# Fitting an antibody to a cyanobacterial four helix bundle protein

The surface this antibody covers has two parts: a stretch of strands beneath the heavy chain, and a leucine and tryptophan patch beneath the light chain. The target is a four helix bundle protein from Cyanophyceae, and the binder is an antibody Fv. Every structure and every effect on binding here is computed, not measured.

Target: MEDTFYRLACRIRSSGGIARSADYHDLQTVQSQAMALNAERGETCEYFVESVKLSALLPWEVMNLAERNLITLDQLERYSNKSDDYRYVSNIKELIQKGRSKVRSA

Starting design: VH: QVQLVQSGAEVKKPGSSVKVSCKASGYDFRADNLEWVRQAPGQGLEWMGIIRLLFVQKDYNQRFKGRVTITADESTSTAYMELSSLRSEDTAVYYCARSDYGENGIIELWGQGTLVTVSS VL: DIVMTQTPLSLSVTPGQPASISCRSSQSLLVPSGNTMLHWYLQKPGQSPQLLIYEVSKRHSGVPDRFSGSGSGTDFTLKISRVEAEDVGVYYCMQTFYRPPTFGQGTKLEIK

Backbone model:
């Protein structure tokens, strides 16, 4: 359950294909979105919540979560230790360092 | 016949806004993504933003985030891109484009383009 | 932003001869799993862009087999085995892995 993020997904009724949102949020937010979309658009798609582990996120998804304060410094650090993308790893480590400096300075 | 038909060319003054329309036909408007890409005269292509109709979600290139608004009217199968605070550098052909609901960002269908000229 | 650099910027080819266009990304496009999100578009004179090659080497429906794509990491190539008059236009590479998606500056292909 730790390091789990949530996104909307839908099964398109006409084709059976699965579409996935690139926008991650907490579980309650995504559940509410799925419920609302099913009520409004359920004839087109069946919306559901999909859980995604931190290790499966793309680096830019992690950066977006960080910019929105939806991911902790500890999660950022764990992600950066396992990523193969050196550019985003460096950017993530800069955010971690800034966050730790800000906390210690305050 | 699957197509995207855009509104006609516009001439604008600096500081004003432009709103370009993109009418979709021949496919399920709700099931795909619509993106906006521009091309300054004699220049390359620049991605502006996307509206994902299945999820009622938008994302913008940060270079335009404060000035670009992308909307859609599902009842008319029409998307809109509004660019505010126009500058001469915004003179370009503006394209709407359809990408598959997949995650790889492949653009398969382009509108005919709309020339927006910004001059004083 | 990821910079996509194309070479050459202009190419003049005798009909029937091969052509080769290079695209280099400022960062690696390698993914842990899945396909590399590098695509090629052609914009013929007076037309909108059209998809040629997606995910490095996959030809879009209706694209002749004289078009091929290859590469990995930061270096990618589009090849036309025998250039025809209808191939005239500007070729763009595009990456869709990093946000924002970015295009190369274009390579204009002309017939001698």
């Amino acid at each position: 359950m730790e390091d789990t993020f949530y996104r909307l997904a839908c099964r398109i009724r006409s084709s059976g294909g699965i579409a996935r949102s690139a926008d991650y949020h907490d579980l309650q937010t995504v559940q509410s979105q799925a419920m609302a979309l099913n009520a409004e658009r359920g004839e087109t798609c069946e919306y559901f919540v999909e859980s995604v582990k931190l290790s499966a996120l793309l680096p830019w998804e992690v950066m977006n979560l960080a910019e929105r304060n939806l991911i902790t410094l500890d999660q950022l650090e764990r992600y950066s230790n396992k990523s193969d993308d050196y550019r985003y790893v460096s950017n993530i480590k800069e955010l971690i360092q800034k966050g730790r400096s800000k906390v210690r300075s305050a | 016949q699957v197509q995207l038909v855009q509104s006609g060319a516009e001439v604008k003054k600096p500081g004003s806004s432009v709103k370009v329309s993109c009418k979709a036909s021949g496919y399920d408007f709700r099931a795909d993504n619509l993106e906006w890409v521009r091309q300054a005269p004699g220049q390359g292509l620049e991605w502006m933003g996307i509206i994902r109709l299945l999820f009622v979600q938008k994302d913008y290139n940060q270079r335009f985030k404060g000035r670009v608004t992308i909307t859609a009217d599902e009842s008319t199968s029409t998307a809109y891109m509004e660019l505010s605070s126009l500058r001469s550098e915004d003179t370009a052909v503006y394209y709407c484009a359809r990408s598959d609901y997949g995650e790889n960002g492949i653009i398969e269908l382009w509108g005919q383009g709309t020339l927006v000229t910004v001059s004083s | 932003d990821i910079v996509m650099t194309q070479t050459p910027l202009s190419l003049s080819v005798t009909p029937g001869q091969p052509a080769s266009i290079s695209c280099r990304s400022s960062q690696s496009l390698l993914v842990p799993s899945g396909n590399t999100m590098l695509h090629w578009y052609l914009q013929k004179p007076g037309q909108s862009p059209q998809l040629l090659i997606y995910e490095v080497s996959k030809r879009h429906s209706g694209v002749p087999d004289r078009f091929s794509g290859s590469g990995s990491g930061t270096d990618f190539t589009l090849k036309i085995s025998r250039v025809e008059a209808e191939d005239v236009g500007v070729y763009y590479c595009m990456q869709t892995f990093y946000r924002p998606p970015t295009f190369g500056q274009g390579t204009k292909l002309e017939i001698k």

Binder residues carry H: or L: for the heavy or light chain, while target residues have no prefix. Numbering is sequential along each chain.

At the start, H:L54 and H:F55 in CDR-H2 lie against the strands around C10 and Y47, and H:Y101 in CDR-H3 covers I12 and G17 through A19. CDR-L3 meets L58 and W60.

## CDR-L3 and W60

Is L:F97→L with L:R99→P a favorable change for binding?

Prediction: Yes, favorable, and this becomes the best design so far.

Leucine preserves the phenylalanine's packing against L58 and its backbone hydrogen bond to W60, while proline takes over from arginine against W60. The partners are unchanged, so the gain may come from a stiffer loop or a better nonpolar fit. Neither substitution can be credited alone.

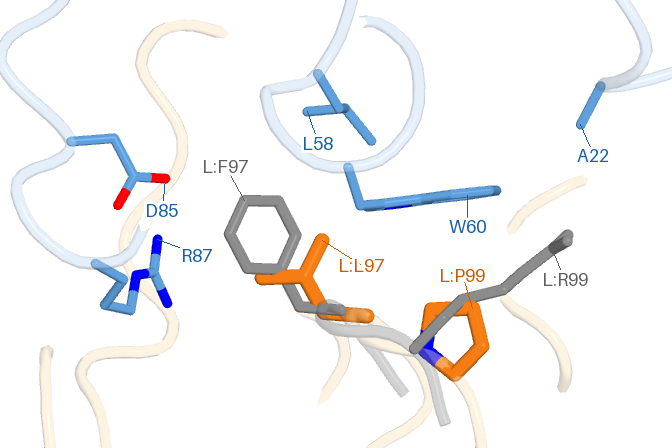
L:F97→L and L:R99→P near L58 and W60, with old side chains in gray, new ones in orange and target residues in blue. Throughout, dashed lines are the polar contacts of just the one model drawn; the description keeps to bonds found in a majority of the models.

What's the call on H:D28→M with L:P99→L: keep, cut or indifferent?

Prediction: Cut; binding worsens sharply.

In CDR-H1, aspartate only grazes S14 and T44, and methionine grazes S14. Leucine still rests against W60, so the contacts don't explain the drop. Losing proline's restraint on the backbone is one possibility.

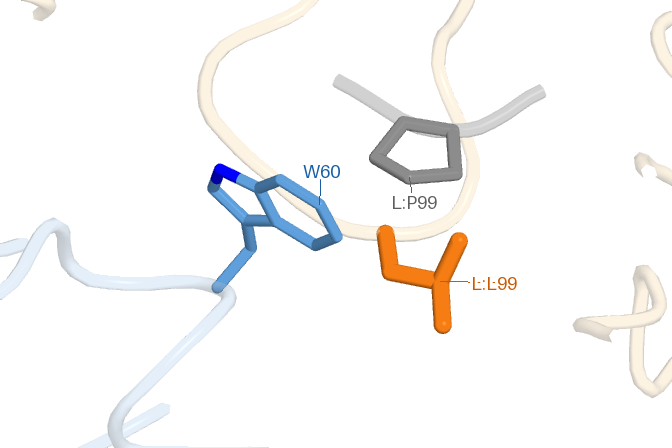
L:P99→L beside W60.

## CDR-H2 and CDR-L1

Is the design with H:L53→N and H:L54→I a poorer binder than the best design so far?

Prediction: No, an equivalent binder, and it is not adopted.

H:53 goes from brushing R41 to making a backbone hydrogen bond with it. Isoleucine retains the leucine's contacts with C10, I12 and Y47 and adds C45, as suits a similar nonpolar side chain. H:R30 also gains a salt bridge to E43, yet these additions bring no net benefit.

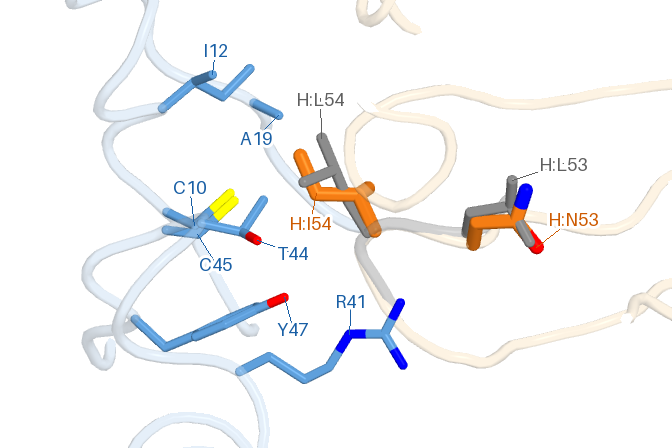
H:L53→N and H:L54→I with C10, I12, R41, C45 and Y47.

True or false: L:Q27→P with L:S28→T would favor binding?

Prediction: False; binding would be essentially unaffected, so both are left out.

In CDR-L1, glutamine lies against R87 and serine skims it. Neither replacement holds a steady contact, which suggests that touching R87 contributes little.

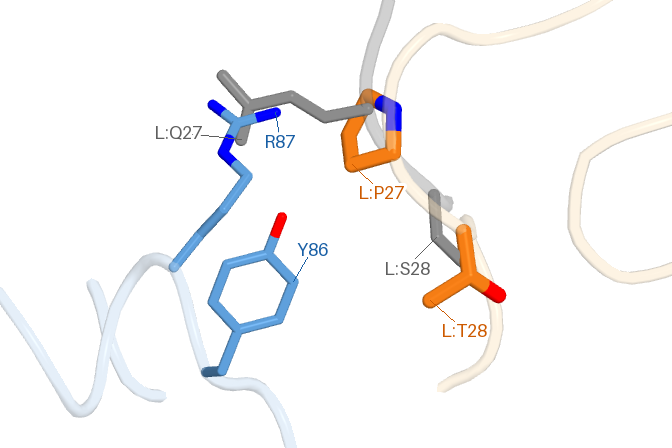
L:Q27→P and L:S28→T near Y86 and R87.

## Around W60 and I12

How does L:Y98→K with L:P99→W affect binding?

Prediction: Negatively, most likely, and the pair is dropped.

Lysine settles against W60, where tyrosine only brushes W60 and Y88. The new tryptophan, however, loses proline's contact with W60, and H:E103 loses its salt bridge to R7. The bulky ring may fit poorly in proline's place.

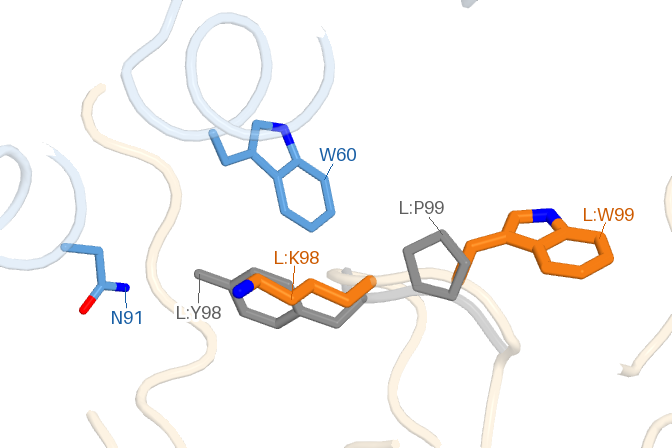
L:Y98→K and L:P99→W near W60 and N91, with the old binder laid onto the new pose.

Would H:A31→V with L:Y98→Q be a favorable change?

Prediction: Yes, favorable. Both substitutions join the best design so far.

In CDR-H1, valine sits against I12 as alanine does, but offers more nonpolar surface. In CDR-L3, glutamine turns tyrosine's glancing touch on W60 into real packing. Either could explain the gain.

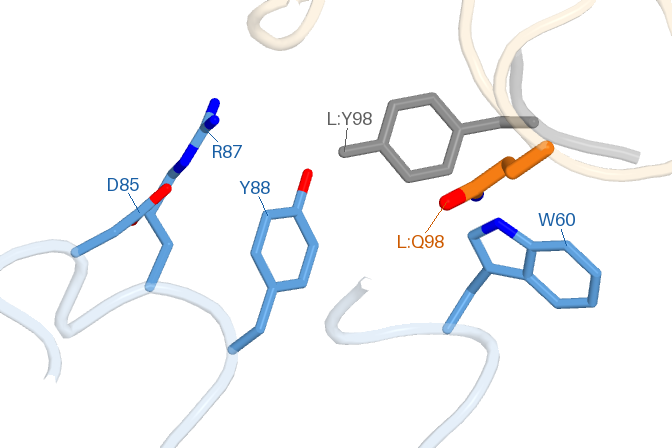
L:Y98→Q with W60, D85, R87 and Y88.

## CDR-H2, CDR-H3 and the strands

Keep, cut or indifferent: H:L54→W with L:P99→L?

Prediction: Cut; binding becomes far worse.

Tryptophan keeps the backbone hydrogen bond to Y47 but leaves I12 and C45 for the surface that H:F55 occupies. H:F55, apparently crowded out, loses A9, C10 and A19. Meanwhile, leucine at L:99 barely reaches W60, so both chains may contribute to the loss.

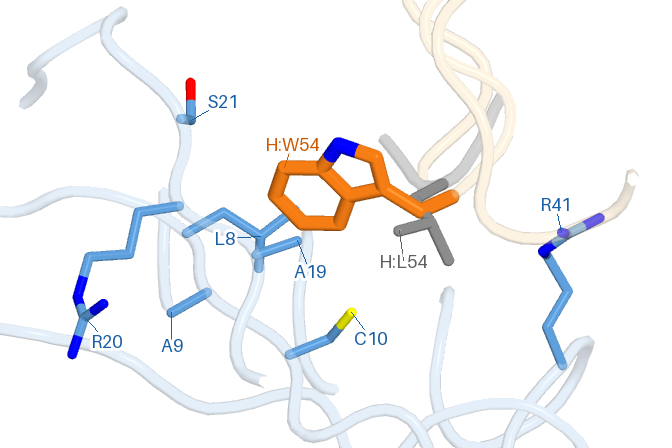
H:L54→W among L8, A9, C10, A19, R20 and S21.

Does H:V31→F with H:Y101→P make a poorer binder?

Prediction: Yes, a poorer binder, so neither stays.

Phenylalanine keeps valine's contact with I12 and adds T44. Proline gives up tyrosine's packing on I12, G17, I18 and A19 and its hydrogen bond to S15, merely skimming A19 and R20. H:L54 also loses I12, so poorer coverage of that nonpolar side chain is a plausible cause.

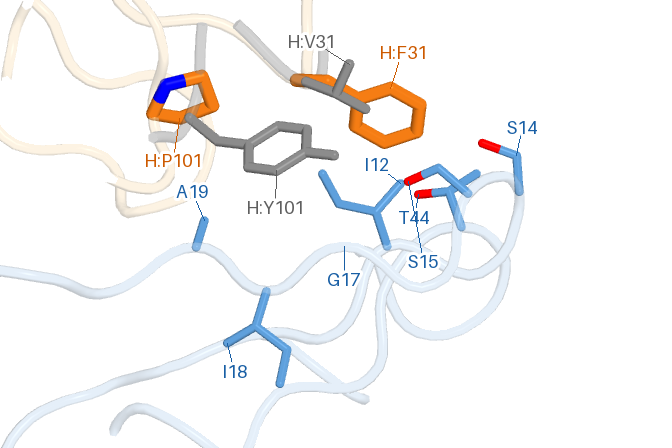
H:V31→F and H:Y101→P around I12, S15, A19 and T44.

True or false: H:Y101→P with H:G105→I would improve on the best design so far?

Prediction: False; binding would be about the same, and the pair is set aside.

This time proline rests on I12, and L:Q98 gains a hydrogen bond to Y88. H:105, also in CDR-H3, has no lasting contact as glycine or isoleucine. The tyrosine therefore looks replaceable in some settings, and the previous loss may involve H:F31 or that particular combination.

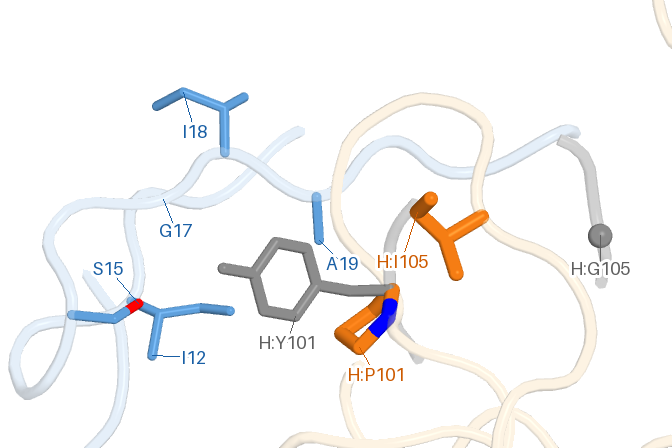
H:Y101→P and H:G105→I with I12, S15, G17, I18 and A19.

What is the impact of H:L54→K with L:P99→L on binding?

Prediction: Strongly negative, most likely, and both are discarded.

No reliable pose emerges, so the new contacts can't be read. Lysine would bring a charge to leucine's nonpolar site among C10, I12 and C45, which is usually costly. But L:P99→L also appears in both earlier large drops, so lysine can't be singled out.

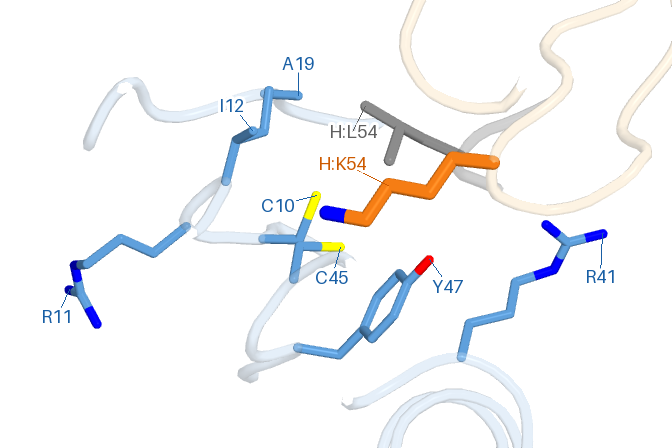
H:L54→K laid onto the earlier design's pose, near C10, I12, C45 and Y47.

## The light chain loops and L58

Is H:G105→I with L:S33→D favorable for binding?

Prediction: Neutral, neither favorable nor harmful. The best design so far stands.

Neither the CDR-H3 position nor the CDR-L1 position steadily touches the target, before or after. The added bulk and charge seem to find no partner.

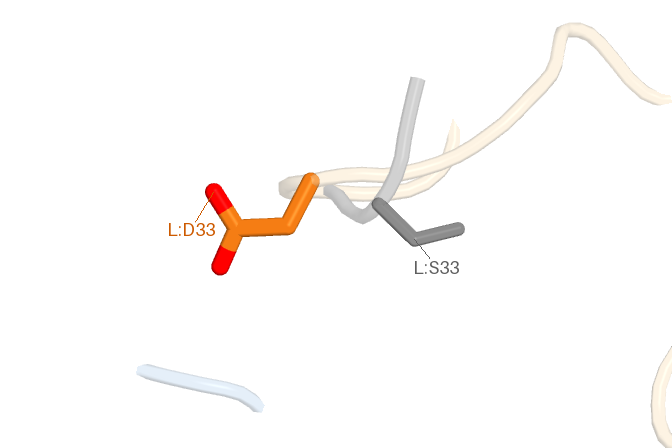
L:S33→D, with no target residue close enough to be drawn.

What's the verdict on H:L53→A with L:L97→K: keep, cut or indifferent?

Prediction: Indifferent; binding is flat, and the leucines stay.

Lysine preserves the L58 packing, presumably through its long hydrocarbon stem, and the backbone hydrogen bond to W60, while adding a salt bridge to D85. At H:53, a faint touch on R41 becomes a backbone hydrogen bond. L:Q98 gains packing and a hydrogen bond with Y88, but H:Q57 loses its bond to S21. The gains and losses may cancel.

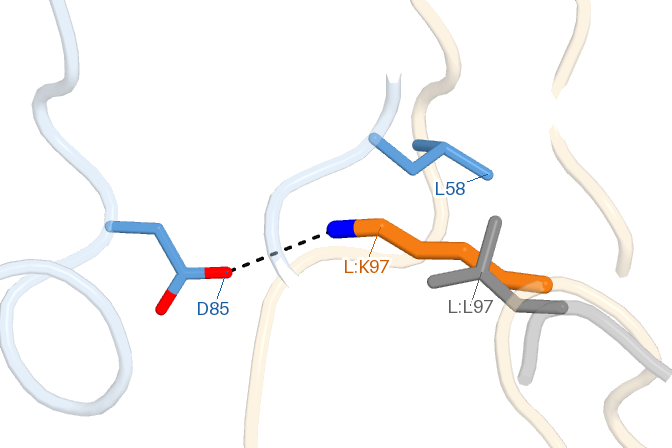
L:L97→K beside L58 and D85.

Is the design with H:I106→P and L:P32→R a poorer binder?

Prediction: No, an equivalent one, and it is not carried forward.

H:106 in CDR-H3 makes no steady contact either way. In CDR-L1, arginine trades proline's packing on L58 for glancing contact with K82 and D84, suggesting that this proline is dispensable.

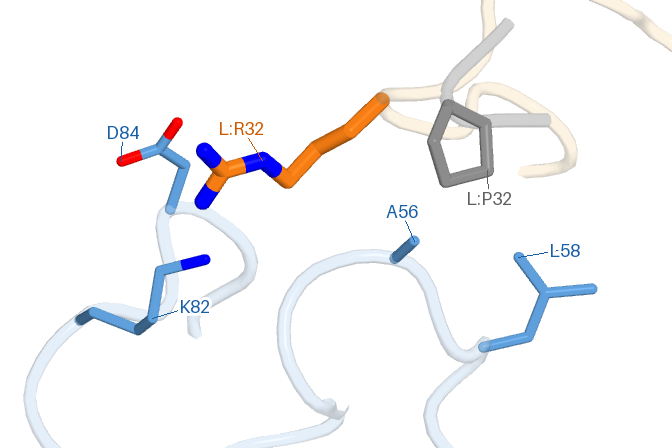
L:P32→R with A56, L58, K82 and D84.

## Around R20 and S21

True or false: H:F55→Y with L:Q27→L would favor binding?

Prediction: False; it would disfavor binding, so both are rejected.

Tyrosine forms hydrogen bonds to the backbone of A19, R20 and S21, but loses phenylalanine's packing on A9, C10 and A19. H:Q57 also loses its bond to S21. Leucine at L:27 keeps glutamine's contact with Y88 and adds R87. The likelier cause is that accommodating the hydroxyl unseats the ring, though the substitutions aren't tested separately.

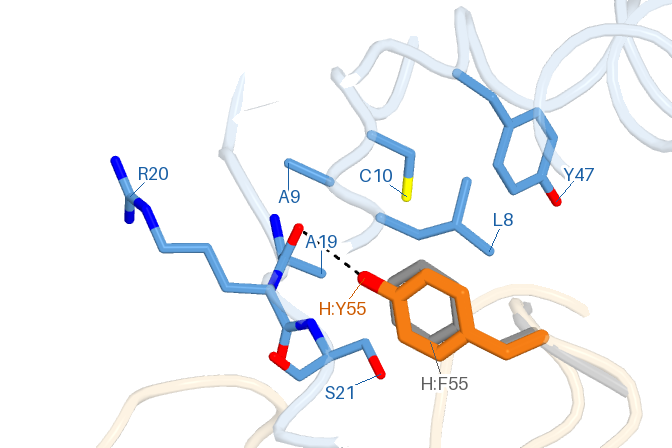
H:F55→Y among L8, A9, C10, A19, R20, S21 and Y47.

How would you describe the effect of H:E103→N with L:L30→V on binding?

Prediction: Negligible, most likely, and neither is retained.

In CDR-H3, uncharged asparagine gives up glutamate's salt bridge to R20 and finds no new partner. L:30 in CDR-L1 has no steady contact in either form. The bridge may be worth little because water competes for both charges.

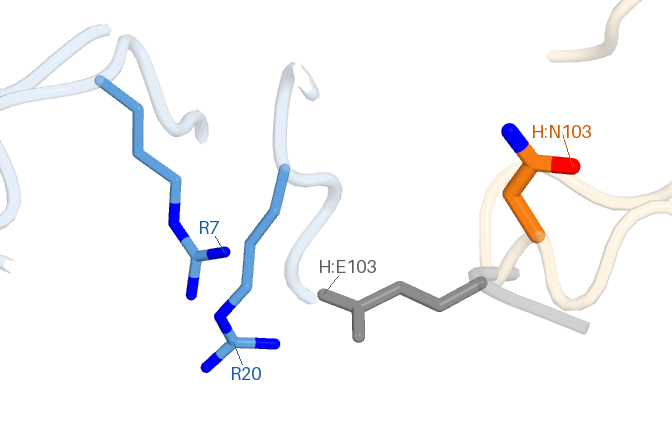
H:E103→N near R7 and R20.

## The whole interface

The best design overall carries H:A31→V, L:F97→L, L:Y98→Q and L:R99→P. It is predicted to bind far better than the start, with moderate confidence in the modelled interface.

Final design: VH: QVQLVQSGAEVKKPGSSVKVSCKASGYDFRVDNLEWVRQAPGQGLEWMGIIRLLFVQKDYNQRFKGRVTITADESTSTAYMELSSLRSEDTAVYYCARSDYGENGIIELWGQGTLVTVSS VL: DIVMTQTPLSLSVTPGQPASISCRSSQSLLVPSGNTMLHWYLQKPGQSPQLLIYEVSKRHSGVPDRFSGSGSGTDFTLKISRVEAEDVGVYYCMQTLQPPPTFGQGTKLEIK

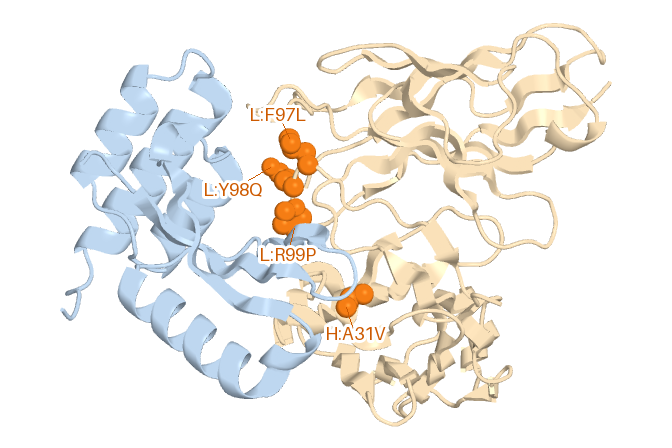
The final complex, with the target in pale blue, the binder in pale orange and the side chains that differ from the start as orange spheres.

On the strands, the predictions favor well-fitted nonpolar side chains: leucine or isoleucine at H:54 against C10, I12 and C45, phenylalanine at H:55, and a compact residue such as valine at H:31 against I12. Around L58 and W60, they favor leucine at L:97, where lysine is also tolerated, with glutamine at L:98 and proline at L:99. Extra salt bridges and hydrogen bonds bring no clear predicted reward.

Because the substitutions come in pairs, these preferences remain inferences. With that caveat, the predictions argue against tryptophan or lysine at H:54, tyrosine at H:55 and perhaps phenylalanine at H:31. Most consistently, they argue against replacing the proline that rests on W60.